Scientist: Our target is methylated-DNA--[protein]-cysteine S-methyltransferase, a DNA repair protein from Lacticaseibacillus.

The target sequence is MTLRSTEISGPNGQWLLVVDDNKVAYIGFPGEDVQDVNKLLRLPVGVTIDDHDVPRKLVTAVTAMVVDDVALSPDNFVENGTPFQQRVWQALRQIPRGQTRTYSELAAAIGQPTAVRAVAHAVATNPVPLAVPCHRVLPKSGSVGQYRGGSKLKAFLLSREGVNPVK

The starting minibinder, 87 residues long, is GSDELEEYQRRFEAFREEAYTGIDRGATEADFDEYERRAERFKADPLARELQAVADASPDPDGADAPLTPADFLLELRALREEVRAR

Predicted structure:
């Protein structure tokens, strides 16, 4: 099994795009590398990630999403995870641009209101940020909170949606 | 001390990854029985109270920087079990 990767230009530098067949499997923030992909996706031993042959149409489409905030059809993505992770990511997709939710609200939305910290950890393992808008989940305090791409990038992504978290 | 807590956390993390892998590969009811039993053993360990205290003291206790505890994971396992049964 071989995945394909390339770098694309975006906010804060070069983002990592990883494709499985003709679907986006992973979007990495600046500073991430293929070892981060292996870890998050729990890739089996022997799976390789080649740095070429990513379909040009996907590069163009994902660049538009990252740079110009263009929405892409979910059909462009494969979201590898457990059923619980997938349920959380699907709930994230329902948060409209310009709105936010707390982790507790997200847990309630999936019918698991007591599993808040488990939900938060599932949010952090999102393989395809932006498409699955994990930046739209904030702590109860209203602060920007944590983000795999860093709090500054999260604040930027929220700000371009008209959201200004409390520090 | 903190070395004991770190080793406990490493063992708990390794267990969680084993469970996730098993679930990805079609865990059975018997597998879920075993995962819940093992999670209960982690929860019963006295170090689980230390881990809970670390989680509760986090700046964002409901966030991902707070460590996942065995109690949290039991809730996740039960949700996963329901999802698998529904499929």
């Amino acid at each position: 099994m071989t995945l394909r990767s390339t770098e694309i230009s975006g906010p804060n530098g070069q983002w990592l795009l990883v494709v499985d067949d003709n679907k986006v499997a992973y979007i990495g923030f600046p500073g991430e590398d293929v070892q981060d992909v292996n870890k998050l996706l729990r890739l089996p031993v022997g799976v390789t990630i080649d740095d070429h042959d990513v379909p040009r149409k996907l590069v163009t489409a994902v660049t538009a999403m990252v740079v110009d905030d263009v929405a892409l059809s979910p059909d462009n993505f494969v979201e590898n995870g457990t059923p619980f992770q997938q349920r959380v990511w699907q709930a994230l997709r329902q948060i409209p641009r310009g709105q936010t939710r707390t982790y507790s609200e997200l847990a309630a939305a999936i019918g698991q209101p007591t599993a808040v910290r488990a939900v938060a950890h599932a949010v952090a393992t999102n393989p395809v940020p932006l498409a699955v808008p994990c930046h739209r989940v904030l702590p109860k305090s209203g602060s920007v909170g944590q983000y795999r791409g860093g709090s500054k990038l999260k604040a930027f992504l929220l700000s371009r949606e008209g959201v200004n978290p409390v520090k | 001390g903190s070395d004991e807590l770190e080793e406990y956390q490493r063992r708990f993390e390794a267990f969680r990854e084993e469970a996730y892998t098993g679930i990805d590969r079609g865990a059975t009811e018997a597998d879920f029985d075993e995962y819940e039993r093992r999670a209960e053993r982690f929860k019963a360990d006295p170090l689980a109270r230390e881990l809970q205290a670390v989680a509760d003291a986090s700046p964002d206790p409901d966030g991902a920087d707070a460590p996942l505890t065995p109690a949290d994971f039991l809730l996740e396992l039960r949700a996963l079990r329901e999802e698998v049964r529904a499929r």

Where does it sit?

Colleague: Mainly on target helices around Phe84, Arg117 and His121, plus nearby loops. All structures and binding changes here are a computational model's predictions, not measurements.

Scientist: What does the first round, R87A, do?

Colleague: It is expected to reduce affinity sharply. The binder's terminal Arg87 rests against target Pro83, while alanine, probably too short, makes no lasting contact. Arginine stays.

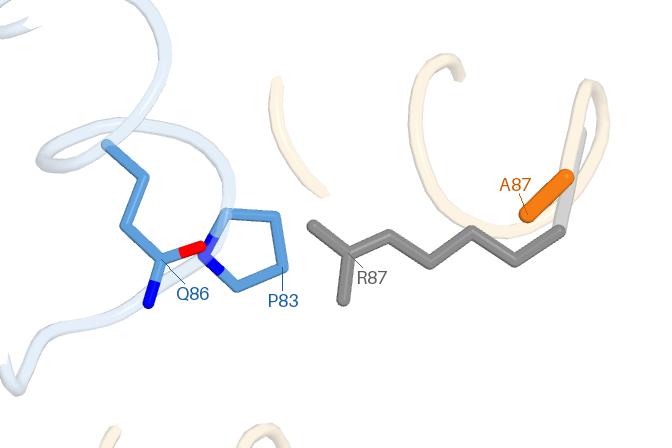
R87A near target Pro83 and Gln86, with the old side chain gray, the new one orange and target residues blue. Dashes in these pictures mark polar contacts in a single prediction; only those that persist from model to model count as bonds in the text.

Scientist: And E83W, in binder helix 4?

Colleague: A large drop in affinity is predicted. Tryptophan adds contact with target Phe84 and Gln112 but gives up glutamate's salt bridge to target Arg87, and the binder's own Arg87 leaves target Pro83. Extra packing apparently cannot cover those losses, so glutamate remains.

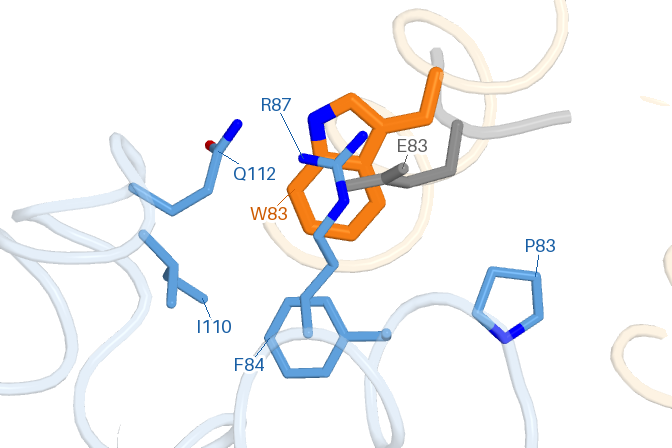
E83W with target Pro83, Phe84, Arg87 and Gln112.

Scientist: What about A66L, in the loop before helix 4?

Colleague: It is expected to reduce affinity greatly and is dropped. Binder Ala66 hydrogen-bonds through its backbone to target His121. The leucine variant cannot be placed reliably, so its contacts offer no explanation.

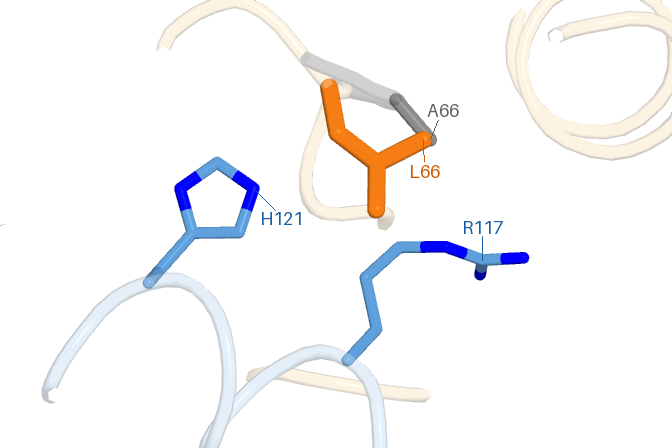
A66L overlaid on the earlier design's pose, beside target Arg117 and His121.

Scientist: How does D72Y fare, in helix 4?

Colleague: Expected affinity falls steeply, so aspartate stays. It lies against target Arg117 in a salt bridge, which uncharged tyrosine cannot form. That may be the cause, though the variant's placement is uncertain.

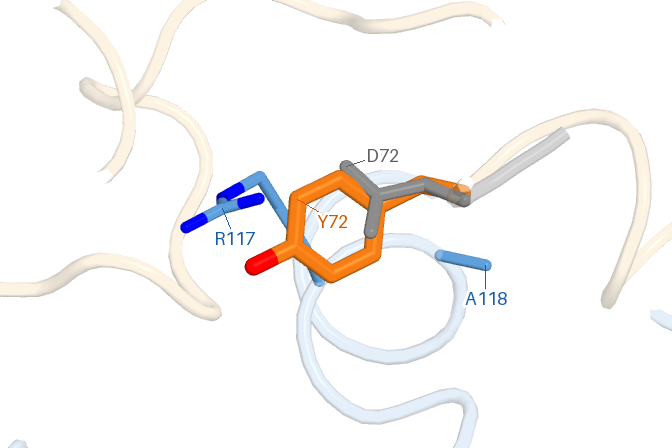
D72Y overlaid on the earlier design's pose, beside target Arg117 and Ala118.

Scientist: And D24N, in helix 1?

Colleague: This change is expected to enhance affinity and gives the best design so far. Aspartate pairs with target Arg42; asparagine instead sits against target Thr82, while binder Glu17 takes over the salt bridge. A neutral residue may suit this spot because another acid can serve the arginine.

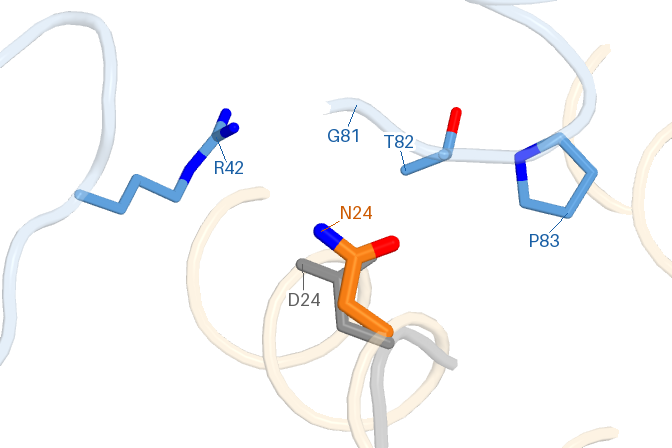
D24N with target Arg42, Gly81, Thr82 and Pro83.

Scientist: What does L80N do on top of that?

Colleague: It is expected to enhance affinity further and is carried forward too. In helix 4, leucine touches target Thr82, Pro83 and Phe84. Asparagine still meets Phe84 and hydrogen-bonds to its backbone and to Thr82, plausibly satisfying polar groups that leucine cannot. Binder Ile23 also reaches target Thr82, while binder Asn24 bonds to that residue's backbone and touches target Gly81. Binder Ala79 loses target Gln112.

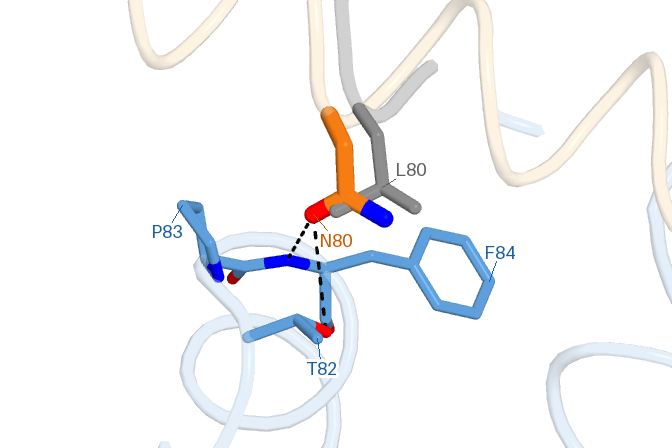
L80N with target Thr82, Pro83 and Phe84.

Scientist: What about Q52E, in helix 3?

Colleague: Predicted affinity is essentially unchanged, so glutamine stays. It only grazes target Arg117, and glutamate finds no stable partner despite its charge. Binder Glu83 loses its packing against target Arg87 but keeps the salt bridge.

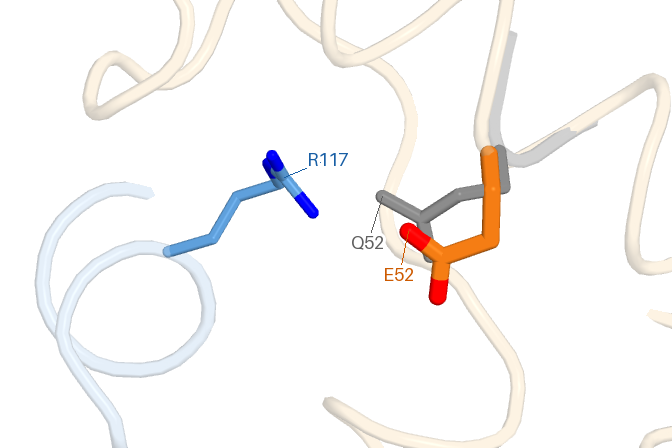
Q52E near target Arg117.

Scientist: And D60G, in the loop?

Colleague: That is expected to reduce affinity and is not kept. Aspartate leans on target Pro139, a contact glycine loses. The backbone hydrogen bonds from binder Pro61 to target Arg117 and binder Ala64 to target His121 also go. Binder Asp62 shifts from target Val116 to Tyr103, and binder Ile23 gains target Pro83. Glycine's flexibility may unsettle the loop.

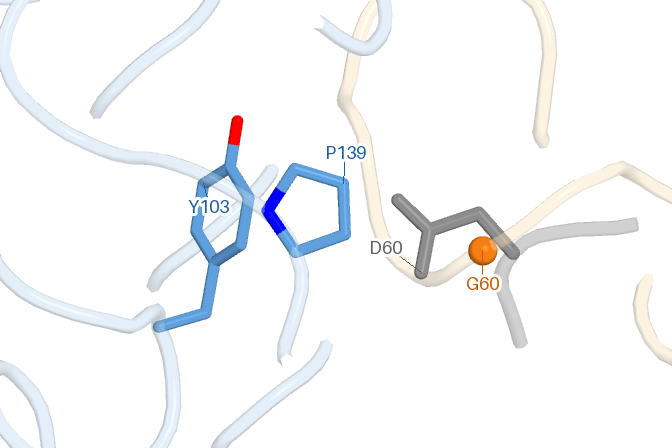
D60G with target Tyr103 and Pro139.

Scientist: How does A66L behave in the D24N+L80N design?

Colleague: Expected affinity is reduced here too, so alanine remains. Leucine touches target Arg117, but the backbones of binder positions 64 and 66 both lose their bonds to target His121, and binder Asp62 leaves target Val116. The bulk seems to pull the loop off the histidine.

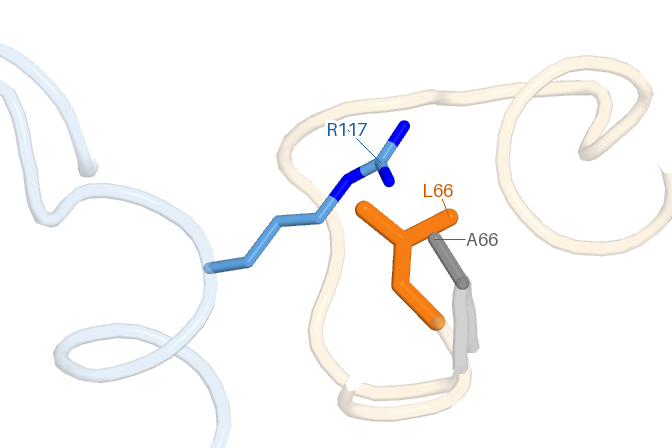
A66L beside target Arg117.

Scientist: And A79I, in helix 4?

Colleague: Affinity is expected to hold level. Alanine contacts target Phe84, and the larger isoleucine also reaches target Gln112, with no evident benefit. Alanine stays.

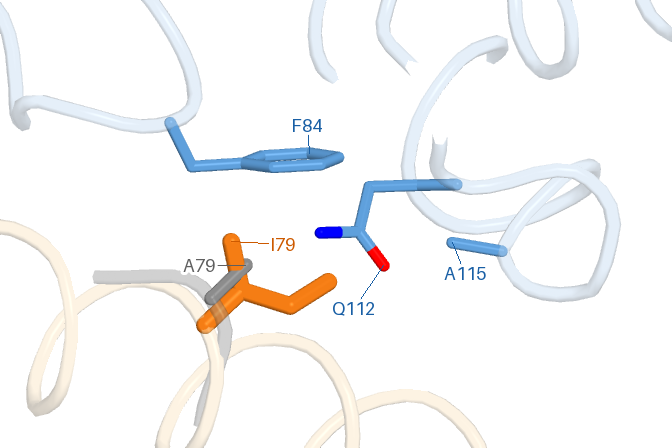
A79I with target Phe84, Gln112 and Ala115.

Scientist: What happens with N80S?

Colleague: The prediction is similar affinity, and asparagine is retained. Serine loses the hydrogen bond to target Thr82 and rests on target Pro83, while binder Asn24 and Glu76 each shed some packing. It keeps the bond to target Phe84's backbone, suggesting that this is the useful feature of both polar residues.

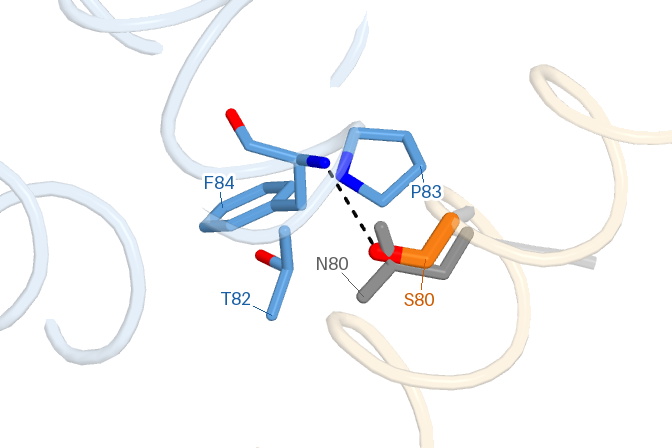
N80S with target Thr82, Pro83 and Phe84.

Scientist: And E82Q, further along that helix?

Colleague: No real shift in affinity is expected. Glutamate and glutamine both merely brush target Gln112, so the charge seems unimportant. The change is left out.

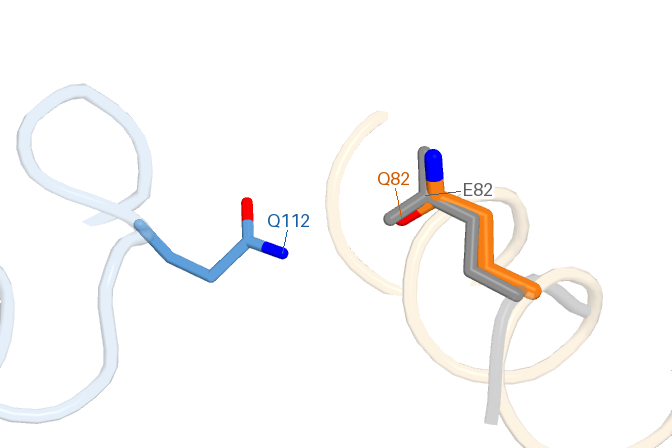
E82Q near target Gln112.

Scientist: What does A64I do in the loop?

Colleague: It leaves expected affinity about the same and is not adopted. Alanine's packing and backbone bond with target His121 give way to contacts with target Tyr103, Ala120, Ala124 and Gln146, perhaps an even trade.

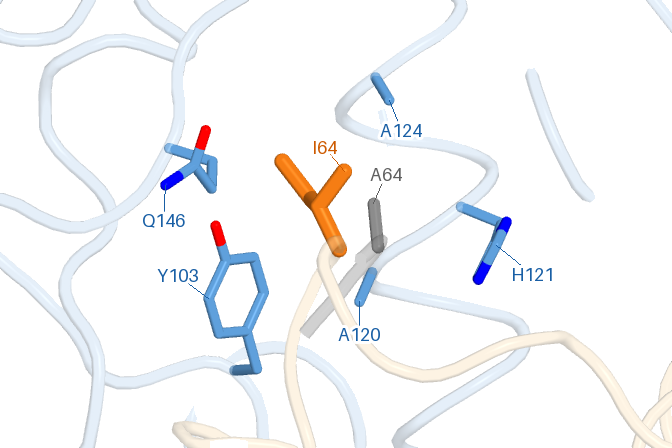
A64I with target Tyr103, Ala120, His121, Ala124 and Gln146.

Scientist: And N24I, back in helix 1?

Colleague: Predicted affinity roughly matches the best design so far, so asparagine stays. Isoleucine still lies against target Gly81 and Thr82 but lacks the bond to Thr82's backbone, and binder Ala79 regains target Gln112. Being uncharged may matter more here than hydrogen bonding.

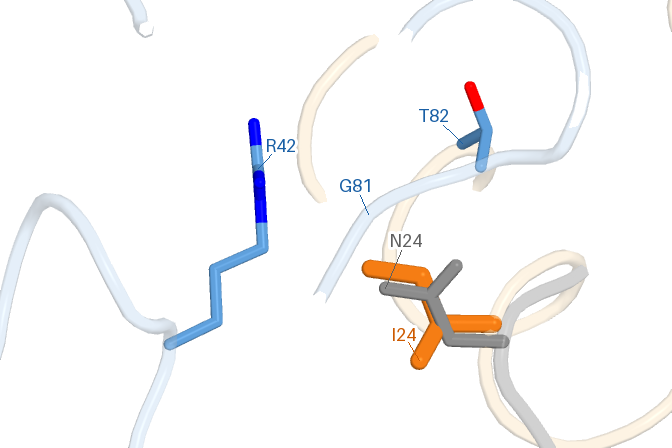
N24I with target Arg42, Gly81 and Thr82.

Scientist: How about the loop change D65G?

Colleague: Little effect on affinity is expected, and it is set aside. Aspartate hydrogen-bonds to target Gln146, which glycine hardly reaches. Packing against target Val116 and His121 lessens, but binder Asp60 gains hydrogen bonds to target Ser141 and Ser143, and binder Asp62 meets target Pro139, possibly compensating.

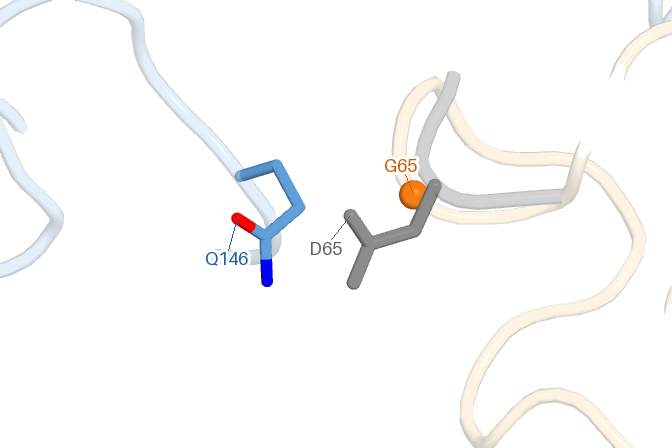
D65G beside target Gln146.

Scientist: And A64W?

Colleague: This round is about neutral for predicted affinity, so alanine remains. Tryptophan loses the backbone bond to target His121 but still touches it, hydrogen-bonds to target Tyr103 and spreads over target Ala120, Ala124, Gln146 and Tyr147. The contacts don't explain why the broader footprint brings no gain.

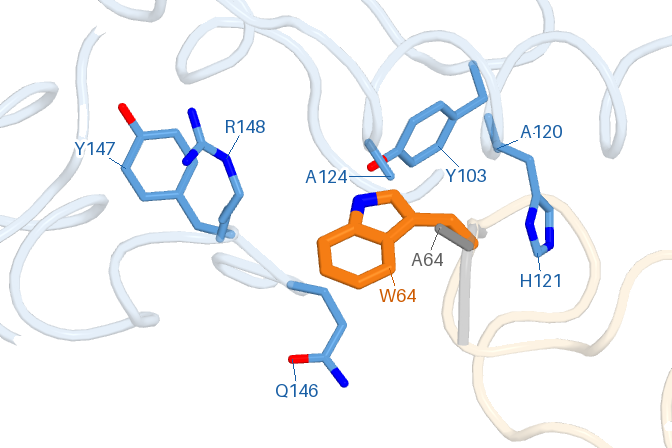
A64W with target Tyr103, Ala120, His121, Ala124, Gln146 and Tyr147.

Scientist: Which design ranks highest overall?

Colleague: D24N+L80N, which has a confidently modelled interface and is expected to enhance affinity greatly over the start.

Its sequence is GSDELEEYQRRFEAFREEAYTGINRGATEADFDEYERRAERFKADPLARELQAVADASPDPDGADAPLTPADFLLELRANREEVRAR

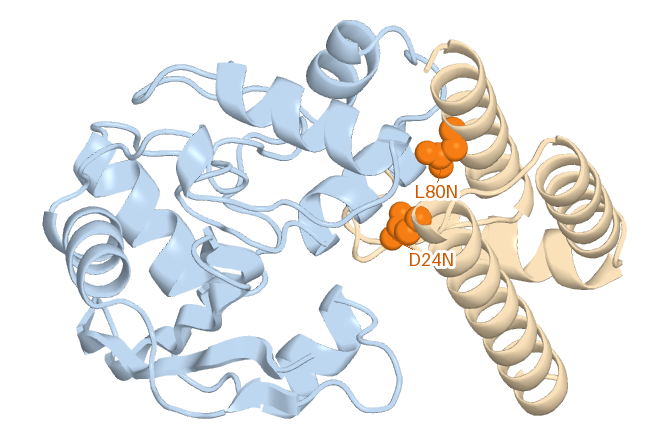
The whole final complex, with the target pale blue, the binder pale orange and the D24N+L80N side chains as orange spheres.

Scientist: What does this target want from a binder?

Colleague: Around target Thr82 to Phe84, the predictions favor a small polar residue at binder position 80, asparagine or serine, that can bond to the target backbone. At position 24 they favor a neutral one, asparagine or isoleucine, with binder Glu17 pairing with target Arg42. They also favor keeping binder Asp72 and Glu83 as acids facing target Arg117 and Arg87, and the binder's long terminal arginine against target Pro83.

In the binder loop, they favor Asp60 and a small Ala66, which appear to support backbone bonds to target Arg117 and His121. Binder positions 52, 64, 65, 79 and 82 tolerate the changes tried without benefit. What the predictions disfavor is aromatics at 72 or 83, leucine at 66, glycine at 60 and trimming position 87 to alanine.